Client: Which surface of the target, a putative bacterial acyltransferase, does this 68-residue minibinder cover?

Target sequence: MQRSTPPNWQLRTFEQLDVASLYRLIQARVAVFVVEQTCPYQELDGRDDQSIHIWAEDENLKVLAYARLLPPGLSYAEPSIGRVLTSAAGRGCGLGRELMQRALAECESRYPGQGVRISAQQYLEDFYRGLGFRTVRGPYLEDDIPHLEMLRPAAE

Starting binder: QKTEEEKRREAREFFNRKVKEIKAEAEKQGHKLESLSYAQRAELVAAWKAAGGKPDDPFYDFFPYYTR

Consultant: It covers the target's strand and loop from G82 to T86, the loop around G92, the stretch from Q121 to Y128, and a helix bearing F33 and E36. The structures and binding outcomes I describe all come from computation, with nothing measured.

Client: Good or bad for binding: R41V+P55S?

Consultant: Bad, by prediction. R41, in the binder's second helix, hydrogen-bonds to target Q37, Q121 and Y123; valine only rests against Y123. In the following loop, serine keeps proline's contacts with target R97 and D126. The lost bonds may matter, but either change could be responsible.

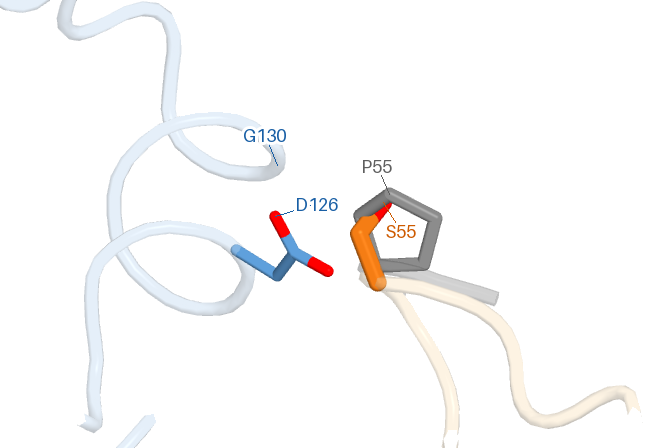
P55S near target D126 and G130, with the old side chain gray, the new one orange and target residues blue. Here and below, any dashes link polar atoms that lie close in one sampled model; the text goes by what most predictions agree on, which may be fewer bonds.

Client: Real talk, is R8K bad news for binding?

Consultant: Yes, predicted binding suffers. From the first helix, R8 hydrogen-bonds to the backbone of target G92 and lies against C93. Lysine makes no lasting contact. The charge is unchanged, so arginine's reach and broad hydrogen-bonding tip probably count.

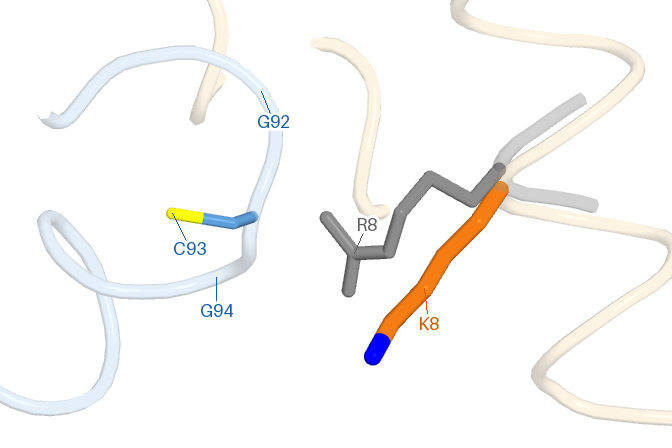
R8K beside target G92, C93 and G94.

Client: Categorise K49R+Y66F: affinity-enhancing, affinity-reducing or affinity-neutral.

Consultant: Affinity-reducing, as modelled. Arginine preserves the second helix's salt bridge to target D126. In the binder's tail, F66 keeps the backbone bonds to target V84 and Q121 but loses tyrosine's packing against V84, L124 and F127. That makes Y66F the likelier cause, though it isn't isolated.

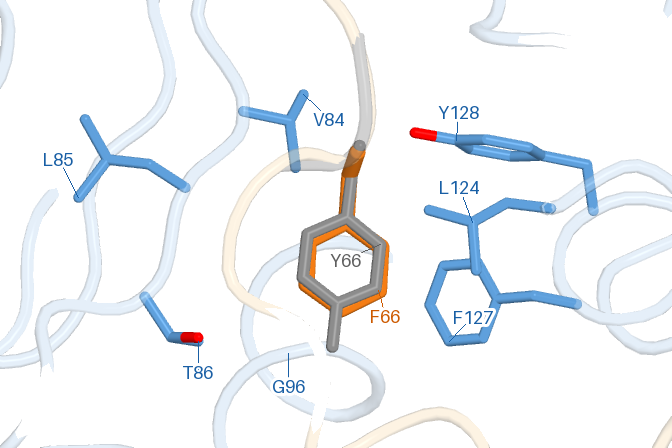
Y66F among target V84, L124, F127 and Y128.

Client: What is the expected affinity change for S35Y+D56G?

Consultant: A predicted increase, making this the current lead. At loop position 35, tyrosine gives up serine's hydrogen bond to target E36 but still lies against it. D56 only grazed target R97, whereas G56 forms a backbone bond with D126, perhaps because glycine lets its loop bend closer. Binder R41 loses its bonds to Q37 and Q121, so those look dispensable. The two changes share the credit.

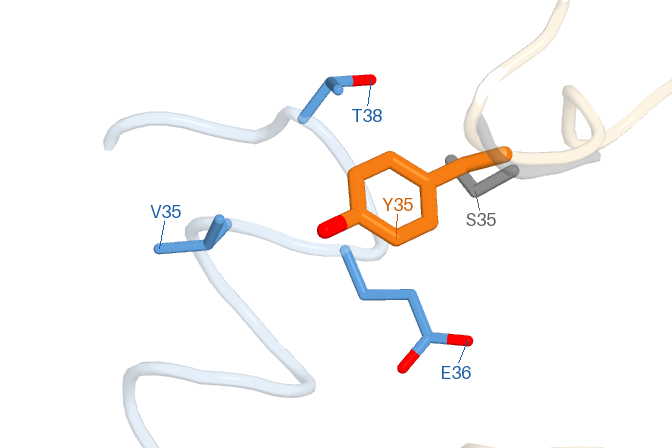
S35Y beside target V35, E36 and T38.

Client: I'm deciding whether to order R12M+F62A. Does it bind better or worse than the current lead?

Consultant: Worse, the model predicts. R12, in the first helix, touches target M1 and hydrogen-bonds to the G92 backbone; methionine's nonpolar side chain only leans on G92. F62, in the third helix, also covers G92, which alanine hardly reaches. Both changes plausibly loosen the hold on that loop.

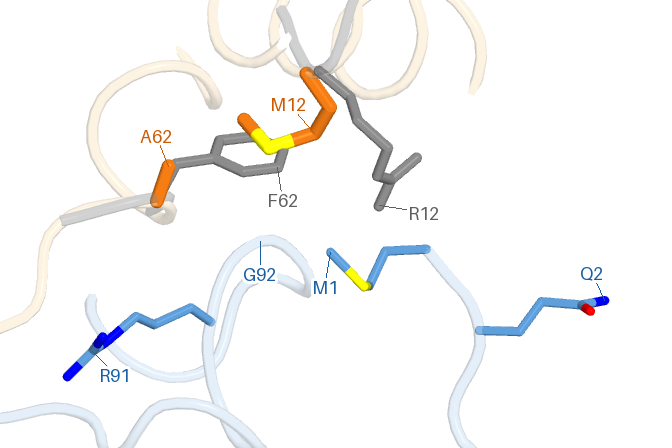
R12M+F62A near target M1, Q2, R91 and G92.

Client: Good or bad for binding: Y66L?

Consultant: Bad, in the prediction. Leucine still contacts target V84, L124 and F127, but loses the backbone bond to Q121. Binder G56 and T67 also lose their bonds to target D126 and Y128. Despite new contacts, hydrophobicity alone seems insufficient; tyrosine may seat the tail better.

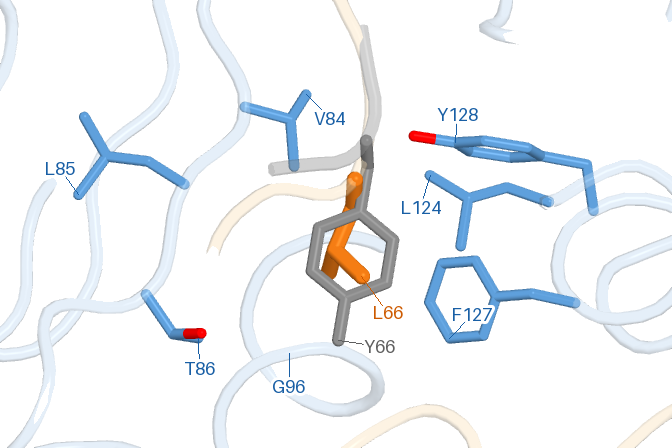
Y66L among target V84, G96, L124, F127 and Y128.

Client: Real talk, is K28A+Y65F bad news?

Consultant: No, good news: predicted binding rises, and both changes join the lead. Position 28, in the first helix, has no stable target contact either way. In the tail, F65 lies against target V32, F33, E36 and Q37 just as tyrosine did. The contacts don't explain the gain or show which change supplies it.

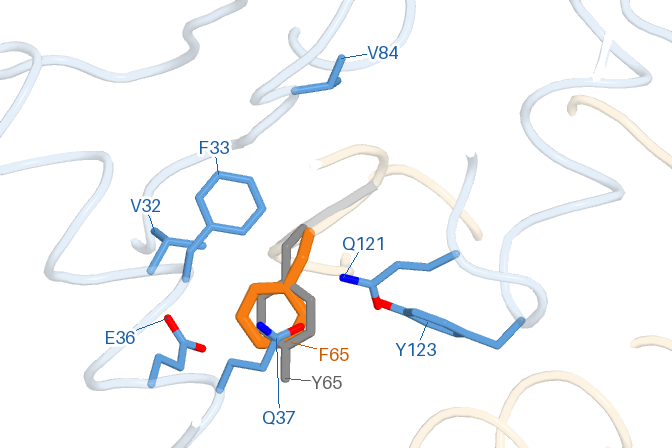
Y65F among target V32, F33, E36, Q37 and Y123.

Client: How would you categorise E5R+R12A?

Consultant: As affinity-reducing, computationally. The first helix loses the hydrogen bonds from E5 to target Q2 and from R12 to the G92 backbone. Neither replacement finds a steady partner, and either loss could explain the drop.

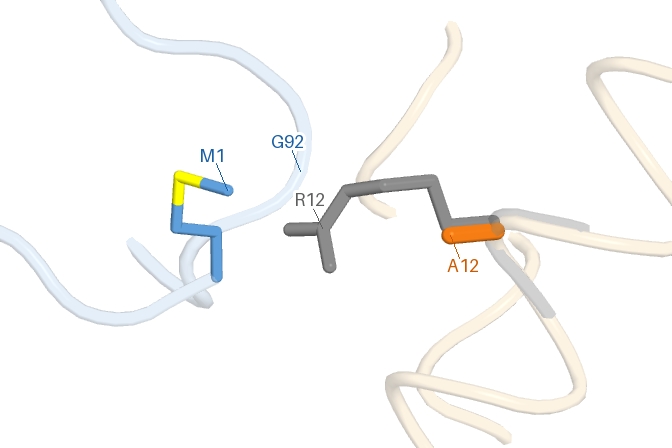
R12A near target M1 and G92.

Client: What affinity change is expected for R12L+F62Y?

Consultant: A large predicted decrease. Leucine loses R12's bond to target G92, while Y62 covers G92 as phenylalanine did. Binder G56 also loses its bond to target D126, and D61 its packing on G94. The disruption spreads beyond the changed positions, but I can't assign it to one change.

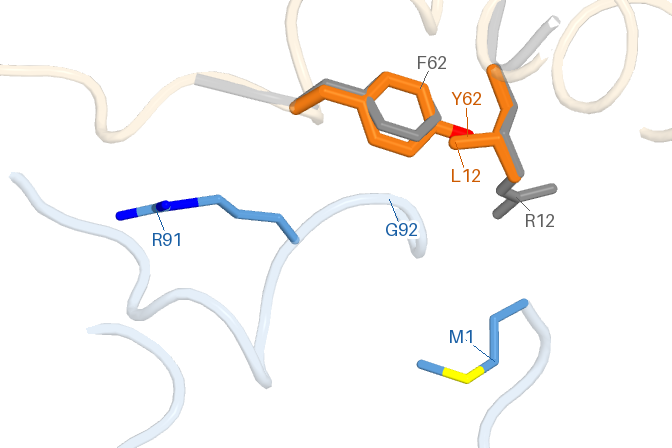
R12L+F62Y near target M1, R91 and G92.

Client: If I order Y35L, should it bind better or worse than the current lead?

Consultant: Worse; modelled binding drops. The binder's Y35 spans target V35 and E36, while leucine touches only E36. Binder P64 also loses its backbone bond to target T86. A broad ring seems to cover this part of the target helix better.

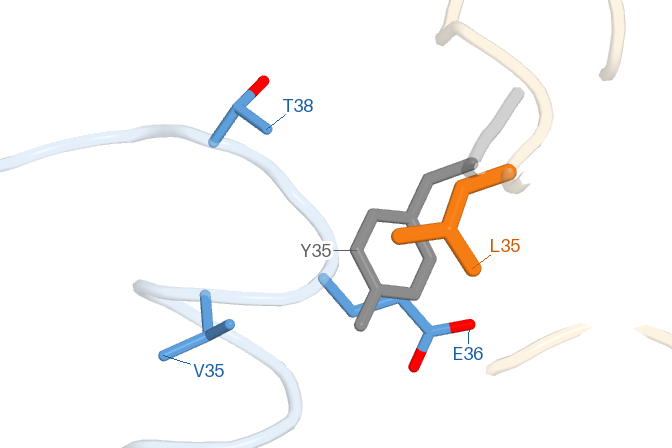
Y35L beside target V35, E36 and T38.

Client: Good or bad for binding: F65V?

Consultant: Neither; the prediction is about the same, so F65 stays. Valine gives up target V32, E36 and Q37, keeps F33 and the backbone bond to Y123, and picks up Q121. Apparently this position doesn't need a ring.

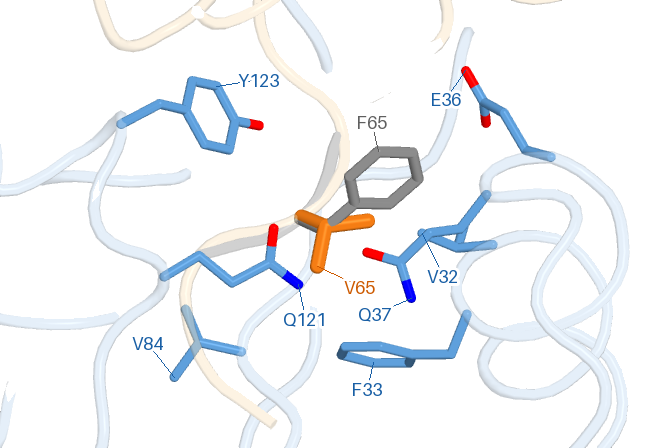
F65V among target V32, F33, E36, Q37, Q121 and Y123.

Client: Is R41K+P64V bad news for binding?

Consultant: Yes, predicted binding suffers badly. Lysine loses R41's hydrogen bond to target Y123. In the tail, V64 trades proline's E36 contact and T86 backbone bond for contacts with target V32, L85 and Y123. Binder T67 loses its bond to Y128 too. Proline's rigidity may keep the tail aligned, though R41K could contribute.

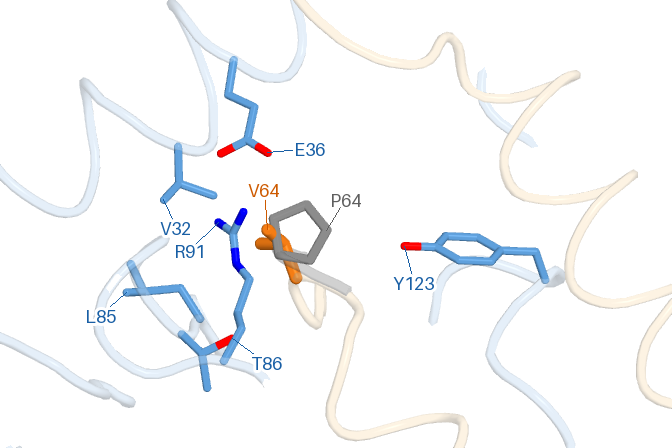
P64V among target V32, E36, L85, T86, R91 and Y123.

Client: Which affinity category does E5S+P64N fall into?

Consultant: Affinity-reducing, by prediction. Serine loses E5's bond to target Q2. N64 keeps the T86 backbone bond and hydrogen-bonds to E36, yet binder R8 slips off target C93 and R12 loses its G92 bond. A weaker hold by the first helix may outweigh the new bond, with either change as the cause.

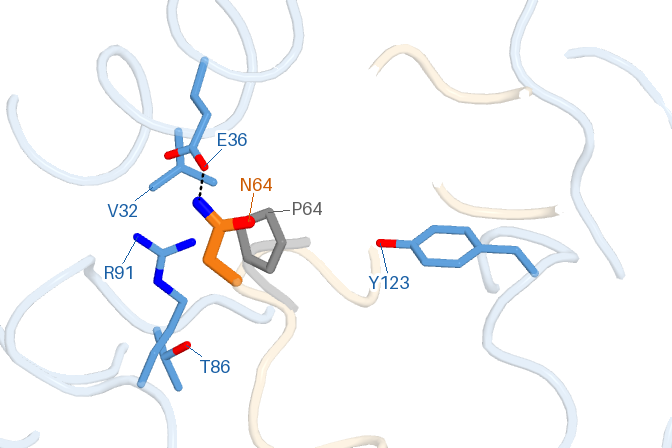
P64N near target E36, T86 and R91.

Client: What is the expected affinity change for R41H+F62A?

Consultant: A computed decrease. Histidine rests on target Y123 without arginine's hydrogen bond. A62 scarcely touches target G92, and neighbouring D61 loses its G92 packing and G94 bond. F62A is in an earlier weaker variant too, which casts suspicion on it, but it never appears alone.

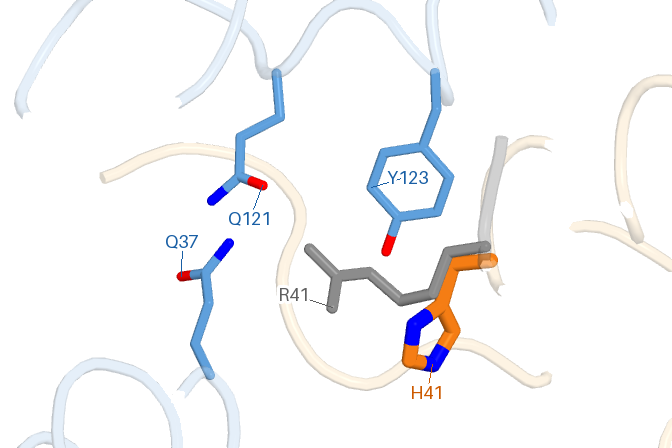
R41H beside target Q37, Q121 and Y123.

Client: I'm considering ordering R41Y. Better or worse than the current lead?

Consultant: Better; predicted binding improves, and it is carried forward. Tyrosine also gives up the hydrogen bond to target Y123 while staying against it, so that bond isn't essential. Binder Y60 gains contact with target L124, and F65 with Q121. D61 loses its G92 packing and moves its G94 bond to the R97 backbone. A large aromatic ring may suit Y123 and help the neighbours settle.

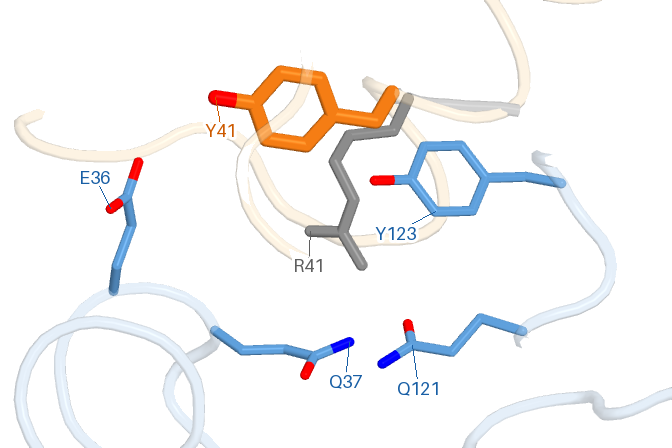
R41Y beside target E36, Q37, Q121 and Y123.

Client: Good or bad for binding: Y38M?

Consultant: Bad, as modelled. From the second helix, Y38 hydrogen-bonds to the backbone of target Y123 and lies against Y123, I145 and P146. Methionine touches only Q37 and Y123. Lacking the ring and hydroxyl, it apparently can't bridge these two parts of the target.

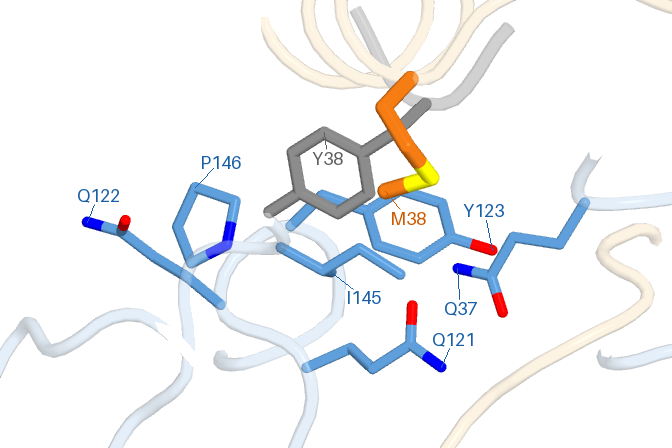
Y38M among target Q37, Y123, I145 and P146.

Client: Real talk, is F65Y+T67S bad news?

Consultant: No, the predicted news is neutral, and the lead stays. Y65 keeps phenylalanine's contacts except target E36. S67, lacking threonine's methyl, loses target G82 but retains the bonds to R83, V84 and Y128. Binder R68 gains contacts with the target's Y41 and H147. Both changes may be tolerated, or they may offset each other.

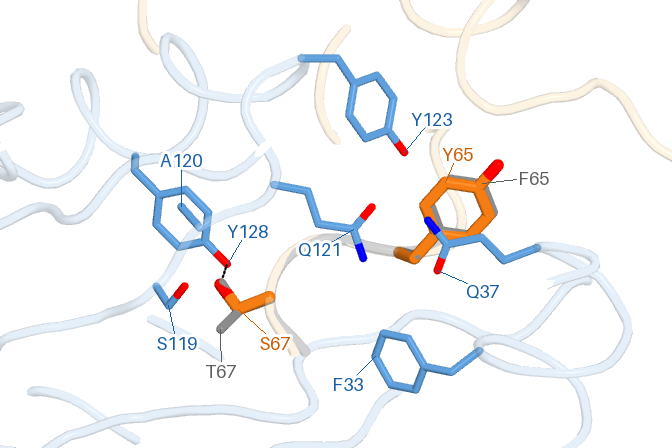
F65Y+T67S near target F33, Q37, Q121, Y123 and Y128.

Client: Which design comes out best overall?

Consultant: The one carrying K28A+S35Y+R41Y+D56G+Y65F. It is predicted to bind far better than the starting design, with a confidently modelled interface.

Its sequence is: QKTEEEKRREAREFFNRKVKEIKAEAEAQGHKLEYLSYAQYAELVAAWKAAGGKPGDPFYDFFPFYTR

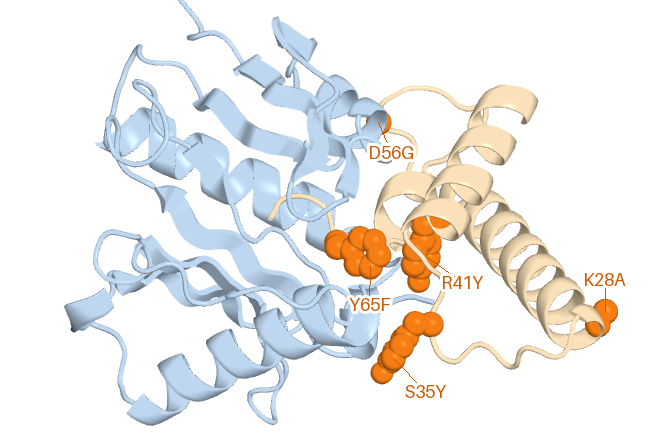
The whole final complex, with the target pale blue, the binder pale orange and side chains that differ from the start as orange spheres.

Client: So what does this target want from a binder?

Consultant: The predictions favor a tail that bonds backbone to backbone with target R83, V84, T86 and Q121. Within it, they favor proline at 64 and tyrosine at 66, against target L124 and F127. Position 65 accepts phenylalanine or valine, and the small hydroxyl side chains tried at 67 both reach target Y128. R68 forms a salt bridge with target D143, though no variant tests it.

Elsewhere they favor tyrosines at binder 38 and 41 against target Y123, and at 35 over target V35 and E36. Glycine at 56 bonds to target D126. Around target G92, they favor R8, and probably R12 and F62.

The single changes they advise against are R8K, Y35L, Y38M and Y66L, so similar charge or hydrophobicity is no guarantee. Replacing E5, R12, F62 or P64 also looks risky, although that evidence comes only from paired changes.